Substitutions in a nanobody designed against ribonuclease VapC

The starting design is a 123-residue nanobody (VHH), modelled with all three of its binding loops, or CDRs, against a largely helical surface of ribonuclease VapC from Spirosoma. Every structure and binding effect described here is computed rather than measured.

Target sequence: MTNPSGLFVDTNALIRLLEGDELVITLLSDRLVYASVITEMEMQCKANQPTEERKLIKSLLNDCIIIELTPQVKLEAIKIRRTTRMKLMDSIVAASARFHGLPIVTGDNAFERVAHLDLILLPPR

Starting nanobody: QVQLQESGGGLVQAGGSLRLTCALSERIQFLNAMGWFRQPPGKEREFVASLSWIDGSTHYTDSVKGRFTISRDNAENTLYLQMNSLKTEDTAVYYCAANVGFPGTGEEYYNYWGQGTQVTVSS

Backbone model:
């Protein structure tokens, strides 16, 4: 694709997509969707999840581009945590988006504290 | 814009067959399943059949089991409903629908809808 319009999503944004949130479905349509390894893990850790839901989650994650916790992302996360006092997991999510220059789609306004992070803040459901 | 367009409806005598076709205008990102619903005269729209885009599994409402078959083409841009042994109670407007969320048989699980095609089964 010579015109990539990629969006980075956090875990809650992907859950809203799977729950049929029309705003999220429309926003992510025809976009490259990126997520952190944190989201990849969080989506698959729920106990007692029905088999059909687990298959859908795997298929969804396979359609996402997963940003690994590389040395570069790790360093970025340390900087973000130091400057914002965000929780470490949130700092990794923010770093994954910021290091790769991707706007983050989230319902969490705490990400507003991260300098130089393009933010698409979802309204409450 | 994703568009779903049904075709293949018409008038048929009881015991006859019809094949409904649903054309997808473009690939639907995150597509998990497609299905057929129908709205009989004077009644609420009801689930008929679904086909998982993930593993190909099918689900049918009890009244059509053994008579209707849901399938898709190899290019995955066309959904079919083969309707055999048609009965007058199968008379309805048939809708194609697509689900990008968690599975279910209710309308609330489906995010994209066609405009419908009329099927009339005469006695």
């Amino acid at each position: 694709m010579t015109n990539p319009s990629g969006l980075f999503v956090d875990t809650n944004a992907l859950i809203r997509l799977l729950e049929g949130d029309e705003l999220v479905i429309t926003l992510l349509s025809d976009r490259l969707v990126y997520a952190s390894v944190i989201t990849e893990m969080e989506m698959q850790c729920k106990a007692n999840q029905p088999t059909e839901e687990r298959k859908l989650i795997k298929s969804l994650l396979n359609d996402c581009i997963i940003i690994e916790l590389t040395p570069q992302v790790k360093l970025e996360a340390i900087k973000i945590r130091r400057t914002t006092r965000m929780k470490l997991m949130d700092s990794i999510v923010a770093a994954s988006a910021r290091f790769h220059g991707l706007p983050i789609v989230t319902g969490d306004n705490a990400f507003e504290r991260v300098a130089h992070l393009d933010l698409i803040l979802l309204p409450p459901r | 814009q994703v568009q779903l367009q049904e075709s293949g409806g018409g008038l048929v005598q009881a015991g006859g067959s019809l094949r409904l076709t649903c054309a997808l205008s473009e690939r639907i990102q995150f597509l998990n399943a497609m299905g057929w619903f129908r709205q009989p005269p004077g009644k609420e729209r009801e689930f008929v059949a679904s086909l998982s885009w993930i593993d190909g599994s099918t689900h049918y409402t009890d009244s059509v089991k053994g008579r209707f078959t849901i399938s898709r083409d190899n290019a995955e841009n066309t959904l079919y409903l083969q309707m055999n042994s048609l009965k007058t109670e199968d008379t309805a407007v048939y809708y194609c629908a697509a689900n990008v969320g968690f599975p279910g048989t209710g309308e609330e699980y489906y995010n994209y809808w066609g405009q419908g095609t009329q099927v009339t089964v005469s006695s």

Numbering runs sequentially along each chain, not by an antibody scheme. In the binder's CDR1, F30 sits in a mostly hydrophobic patch, Q29 hydrogen-bonds to target backbone, and E26 lies near the like-charged target D30. In CDR2, I54 touches target S59, and D55 forms a salt bridge with target K55. CDR3 spans target L18, I25 and L56. This design is the first running best, and each candidate changes one binder residue in the running best of the moment.

The first candidate is V100K, in CDR3, where valine rests against target I25. Relative to the running best, V100K is predicted to disfavor complex formation. The variant has no reliable pose from which to read contacts, but a long, charged side chain is probably a poor partner for isoleucine. V100 stays.

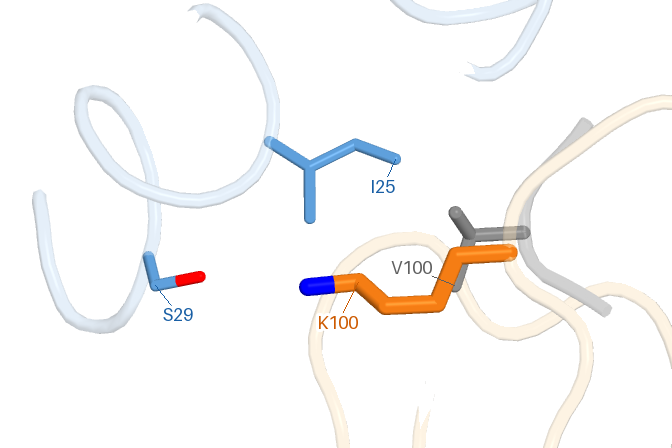
V100K beside target I25 and S29, with the old side chain in gray, the new one in orange and target residues in blue. These views use one predicted model apiece and draw its polar contacts as dashes; a bond that most other predictions lack is treated as absent in the text.

E107D shortens a CDR3 glutamate that has no consistent contact with the target. Predicted affinity stays about the same. Aspartate makes no lasting contact either, which likely explains the indifference, and E107 is kept.

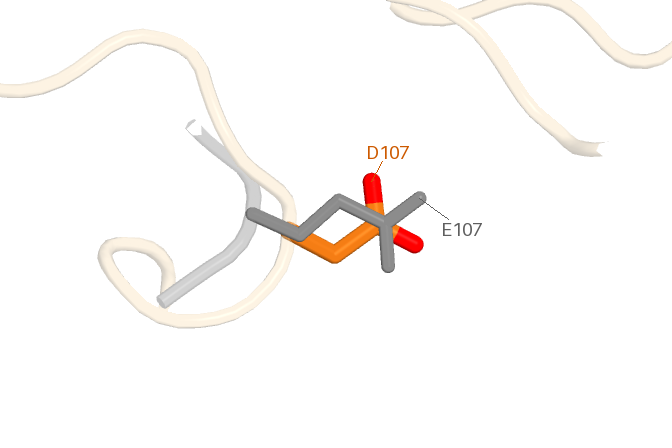
E107D, with no target residue near enough to be drawn.

P103E replaces a CDR3 proline that leans on target E52. When it is applied, binding is expected to weaken. The variant's placement is uncertain, though glutamate may both repel target E52 and loosen a loop that proline restrains. Proline remains.

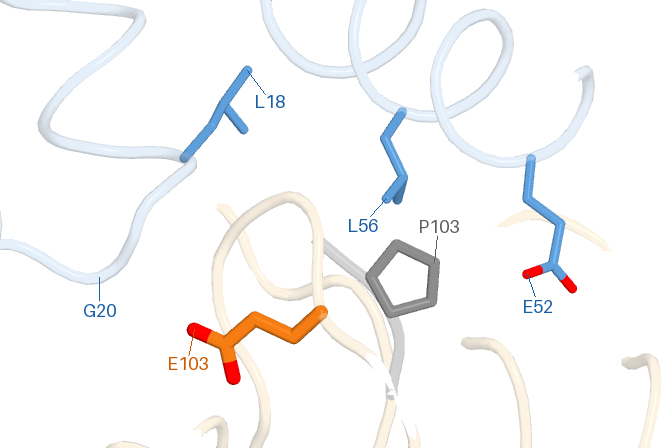
P103E laid onto the earlier design's pose, with target L18, G20, E52 and L56.

F102V alters the neighboring phenylalanine, which contacts target L18, E19, E53 and L56 and shares a backbone hydrogen bond with L18. With F102V, the modelled complex seems more loosely bound. No dependable pose emerges. Valine is plausibly too short to reach across this surface, and it is set aside.

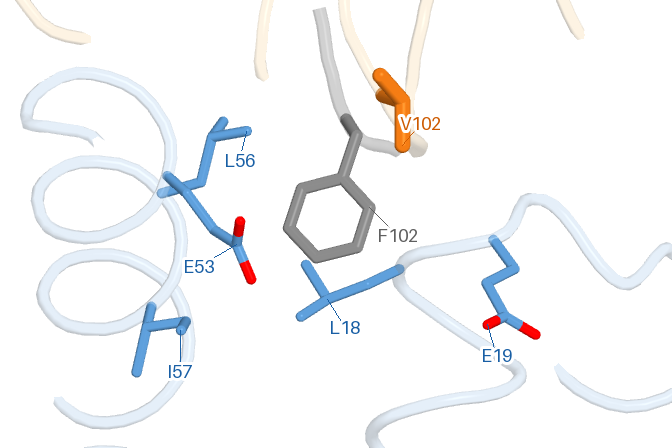
F102V among target L18, E19, E53, L56 and I57.

F30Y adds a hydroxyl to the CDR1 ring that nestles against target L17, V33, L60 and D63. The variant's predicted affinity sinks below the running best. Its contacts cannot be assigned with confidence, but a hydroxyl among these mostly nonpolar neighbors may crowd them or shed water without compensation. F30 is retained.

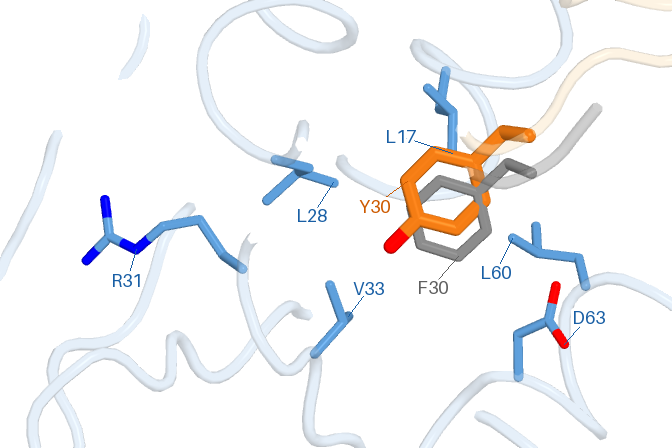
F30Y with target L17, L28, R31, V33, L60 and D63.

Q29N shortens the CDR1 glutamine that hydrogen-bonds to the backbone of target D30 and R31. The prediction for Q29N: a better binder. Asparagine hydrogen-bonds to the backbone of target L28 and R31, and lies against target S29, with which it also forms a backbone-to-backbone hydrogen bond. Binder Q1 gains a backbone hydrogen bond to target D30, while binder F30 gains one to target D63 and reaches target L28.

In exchange, binder N32 loses its packing on target L56, binder D55 its salt bridge, and binder F102 its hydrogen bond to target L18. The shorter amide appears to draw CDR1 closer, outweighing these losses. The Q29N design becomes the running best.

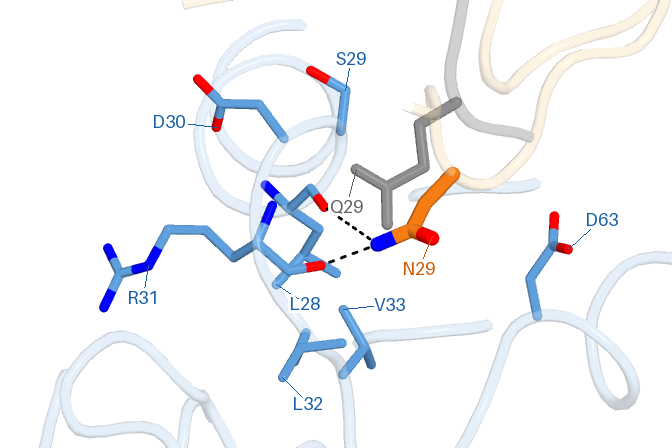
Q29N beside target L28 through V33 and D63.

Y112F removes the hydroxyl from a CDR3 tyrosine that only grazes target I25, T26 and S29. Relative to the running best, it is predicted to leave complex formation essentially unaffected. The new ring settles against target I25 and S29. Elsewhere, binder D55 is no longer close to the like-charged target E52, and binder F102 loses contact with target E19 and G20. These changes may cancel, and Y112 stays.

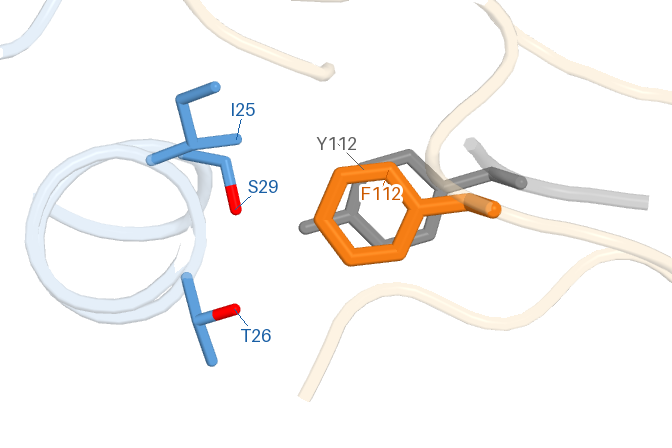
Y112F next to target I25, T26 and S29.

N29D puts a carboxylate in place of the CDR1 amide that bonds to the backbone of target L28 and R31. Predicted affinity is about level. The nanobody, however, adopts a different pose, in which its D29 merely brushes target L56. Aspartate cannot donate the amide's hydrogen bonds, which may explain the move. A similar outcome thus need not mean a similar interface. N29 is kept.

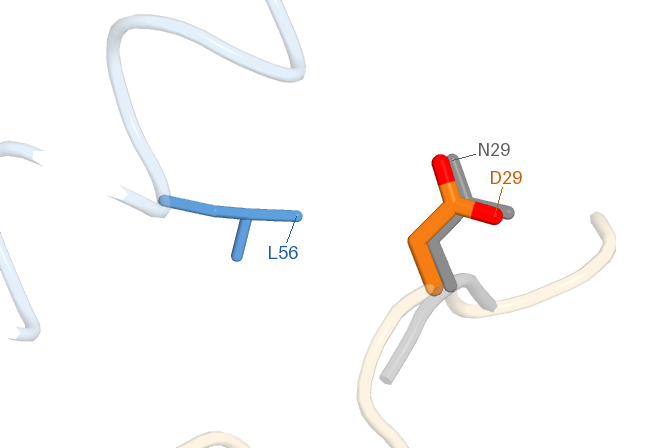
N29D near target L56, with the old binder laid onto the new pose.

L31V trims a CDR1 leucine in marginal contact with target D63. When it is applied, binding is expected to strengthen. Valine's contact with D63 is just as marginal, so the contacts do not explain the gain, although an effect on loop shape is possible. The running best is now Q29N+L31V.

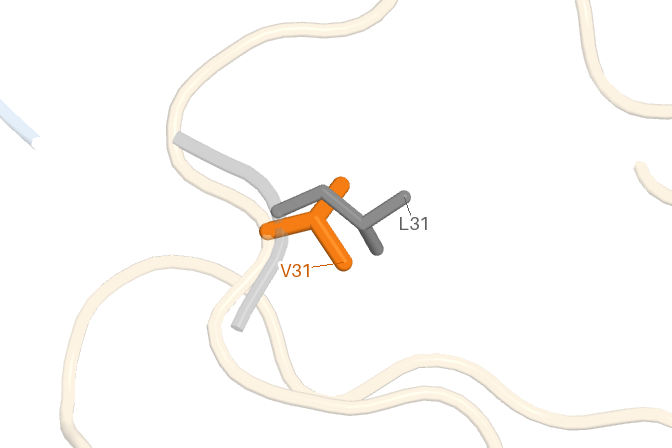
L31V, with no target residue close enough to be shown.

N29P places proline where the binder's asparagine hydrogen-bonds to the backbone of target L28, S29 and R31. With N29P, the modelled complex seems far more loosely bound, and it has no trustworthy pose. Proline lacks both a side-chain amide and a backbone NH, so it probably cannot sustain this network. It is discarded.

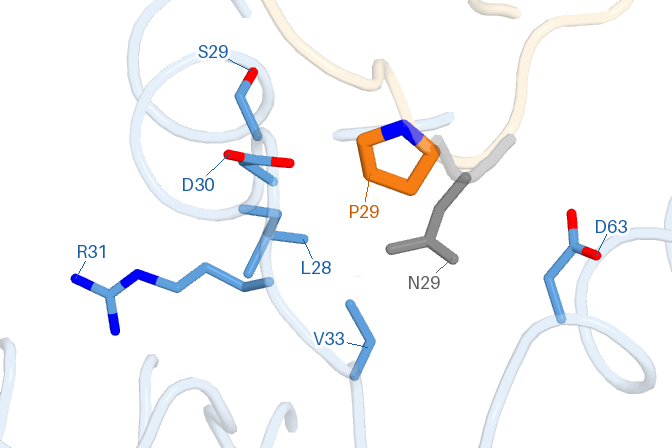
N29P with target L28, S29, D30, R31, V33 and D63.

G101A adds a methyl group to a CDR3 glycine that lightly touches target L17, L18 and I25. The variant's computed affinity falls below the running best. Alanine does pack against target L17 and I25, but binder V2 loses target S29, and binder R27 loses target D30 and R31. The extra bulk may tilt the nanobody, buying local contact at a distant cost. Glycine remains.

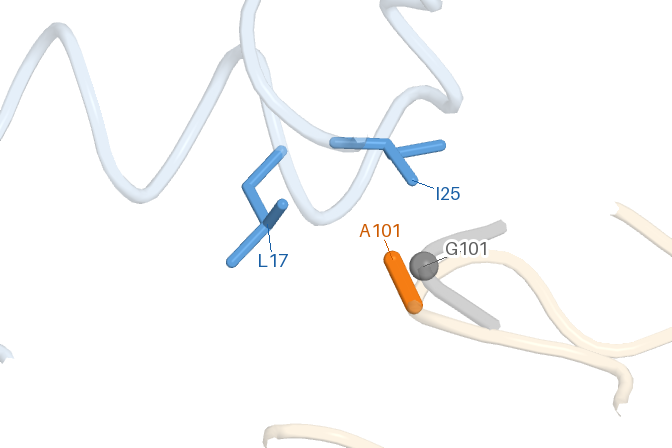
G101A facing target L17 and I25.

F102R exchanges the CDR3 phenylalanine, which now rests on target E19 and G20, for arginine. The prediction for F102R: a far better binder. Arginine lies along target L18, E19 and G20. Its long, flexible chain probably follows this surface well, and its positive charge may suit the acidic surroundings, although no salt bridge is seen. Q29N+L31V+F102R becomes the running best.

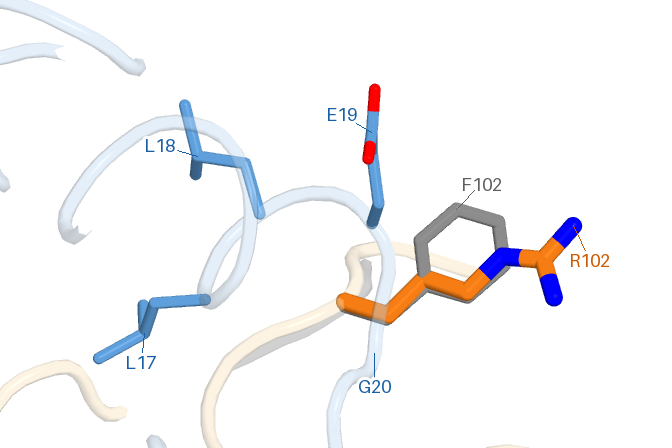
F102R alongside target L17, L18, E19 and G20.

F30L replaces the CDR1 ring that now contacts target L17, L28, V33, L60, D63 and C64. Relative to the running best, F30L is predicted to strongly disfavor complex formation. The variant cannot be placed reliably. Leucine is hydrophobic but smaller and not flat, and together with the tyrosine result this suggests a site closely fitted to phenylalanine. F30 stays.

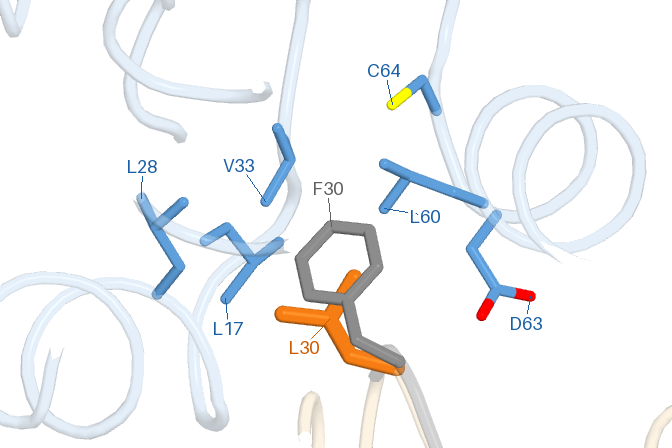
F30L among target L17, L28, V33, L60, D63 and C64.

N29V puts a branched, nonpolar residue where the binder's asparagine bonds to the backbone of target L28, S29 and R31. Predicted affinity goes down sharply, and the pose is left undetermined. Valine's side chain cannot hydrogen-bond, so it likely forfeits the amide's hold without finding an alternative pose as aspartate does. N29 is retained.

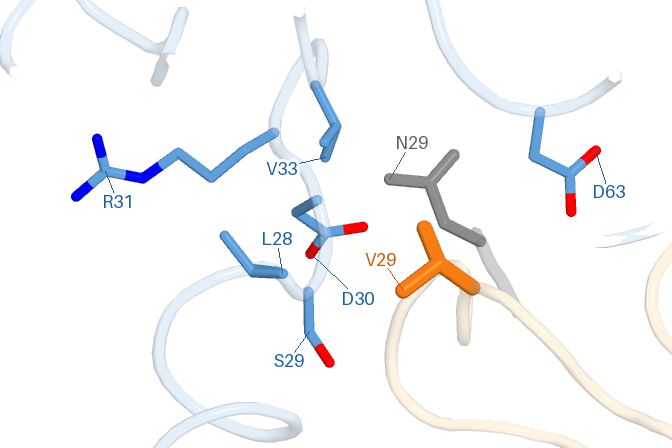
N29V with target L28, S29, D30, R31, V33 and D63.

R102Y substitutes tyrosine for the CDR3 arginine lying along target L18, E19 and G20. When it is applied, binding is expected to weaken greatly. Tyrosine recovers the starting phenylalanine's contacts with target L18, E19, E53 and L56, including the backbone hydrogen bond, and adds a hydrogen bond to E53. Binder N32, I54 and V100 gain packing on target L56, S59 and L17, respectively, but binder Q1 loses target D30, and binder R27 loses target D30 and R31. The ring may pull the nanobody toward its original seating while giving up a useful charge. R102 is kept.

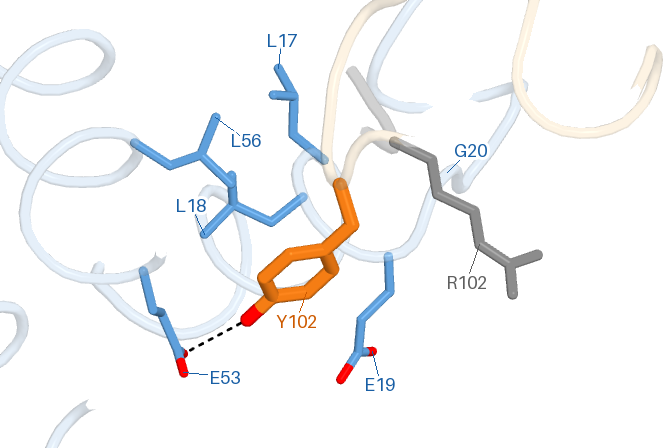
R102Y with target L17, L18, E19, G20, E53 and L56.

N32I makes a hydrophobic residue of a CDR1 asparagine that just skims target L56. With N32I, the computed complex seems more loosely bound. Isoleucine also only skims L56. Binder R102 gains a salt bridge with target E22 but leaves target E19 and G20, and binder P103 comes off target L56. The new ion pair apparently does not repay the lost CDR3 packing, and N32 remains.

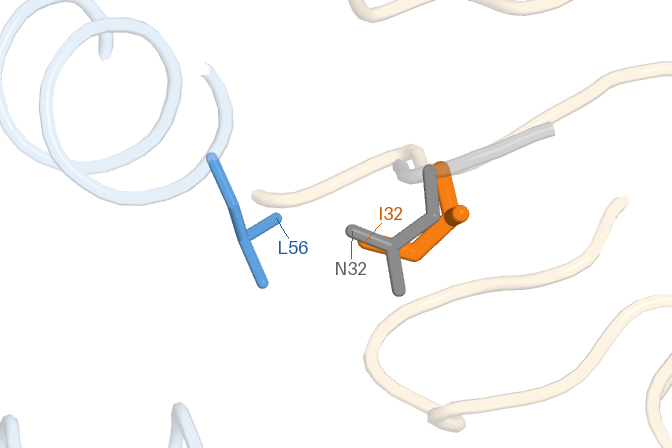
N32I near target L56.

The best design overall is Q29N+L31V+F102R, which has a confidently modelled interface and is predicted to bind far better than the start.

Final nanobody: QVQLQESGGGLVQAGGSLRLTCALSERINFVNAMGWFRQPPGKEREFVASLSWIDGSTHYTDSVKGRFTISRDNAENTLYLQMNSLKTEDTAVYYCAANVGRPGTGEEYYNYWGQGTQVTVSS

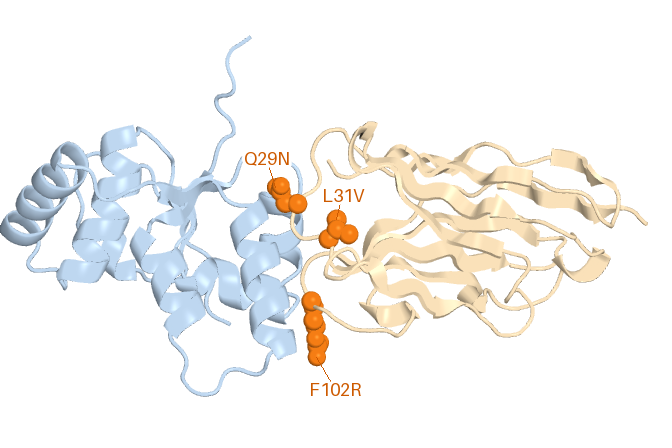
The whole final complex, with the target in pale blue, the binder in pale orange and the side chains of Q29N+L31V+F102R as orange spheres.

Against this target, the predictions favor an interface built on three binder positions. Position 30 calls for phenylalanine in the patch around target L17, L28, V33 and L60, where neither tyrosine nor leucine serves as well. Position 29 calls for the short amide of asparagine against the backbone of target L28 to R31; glutamine does less well, aspartate changes the pose, and proline and valine do far worse. Position 102 calls for the long, positive side chain of arginine along target L18 to G20, in preference to an aromatic ring or a short branch.

Around these, the predictions favor valine at binder position 31, for reasons the contacts leave open, and a CDR3 that keeps V100 on target I25, glycine at 101 and P103 on target L56. Conservative substitutions at binder positions 107 and 112 matter little. The predictions argue against lysine at 100, glutamate at 103 and isoleucine at 32, and against local gains that cost the binder its contacts with target S29, D30 and R31.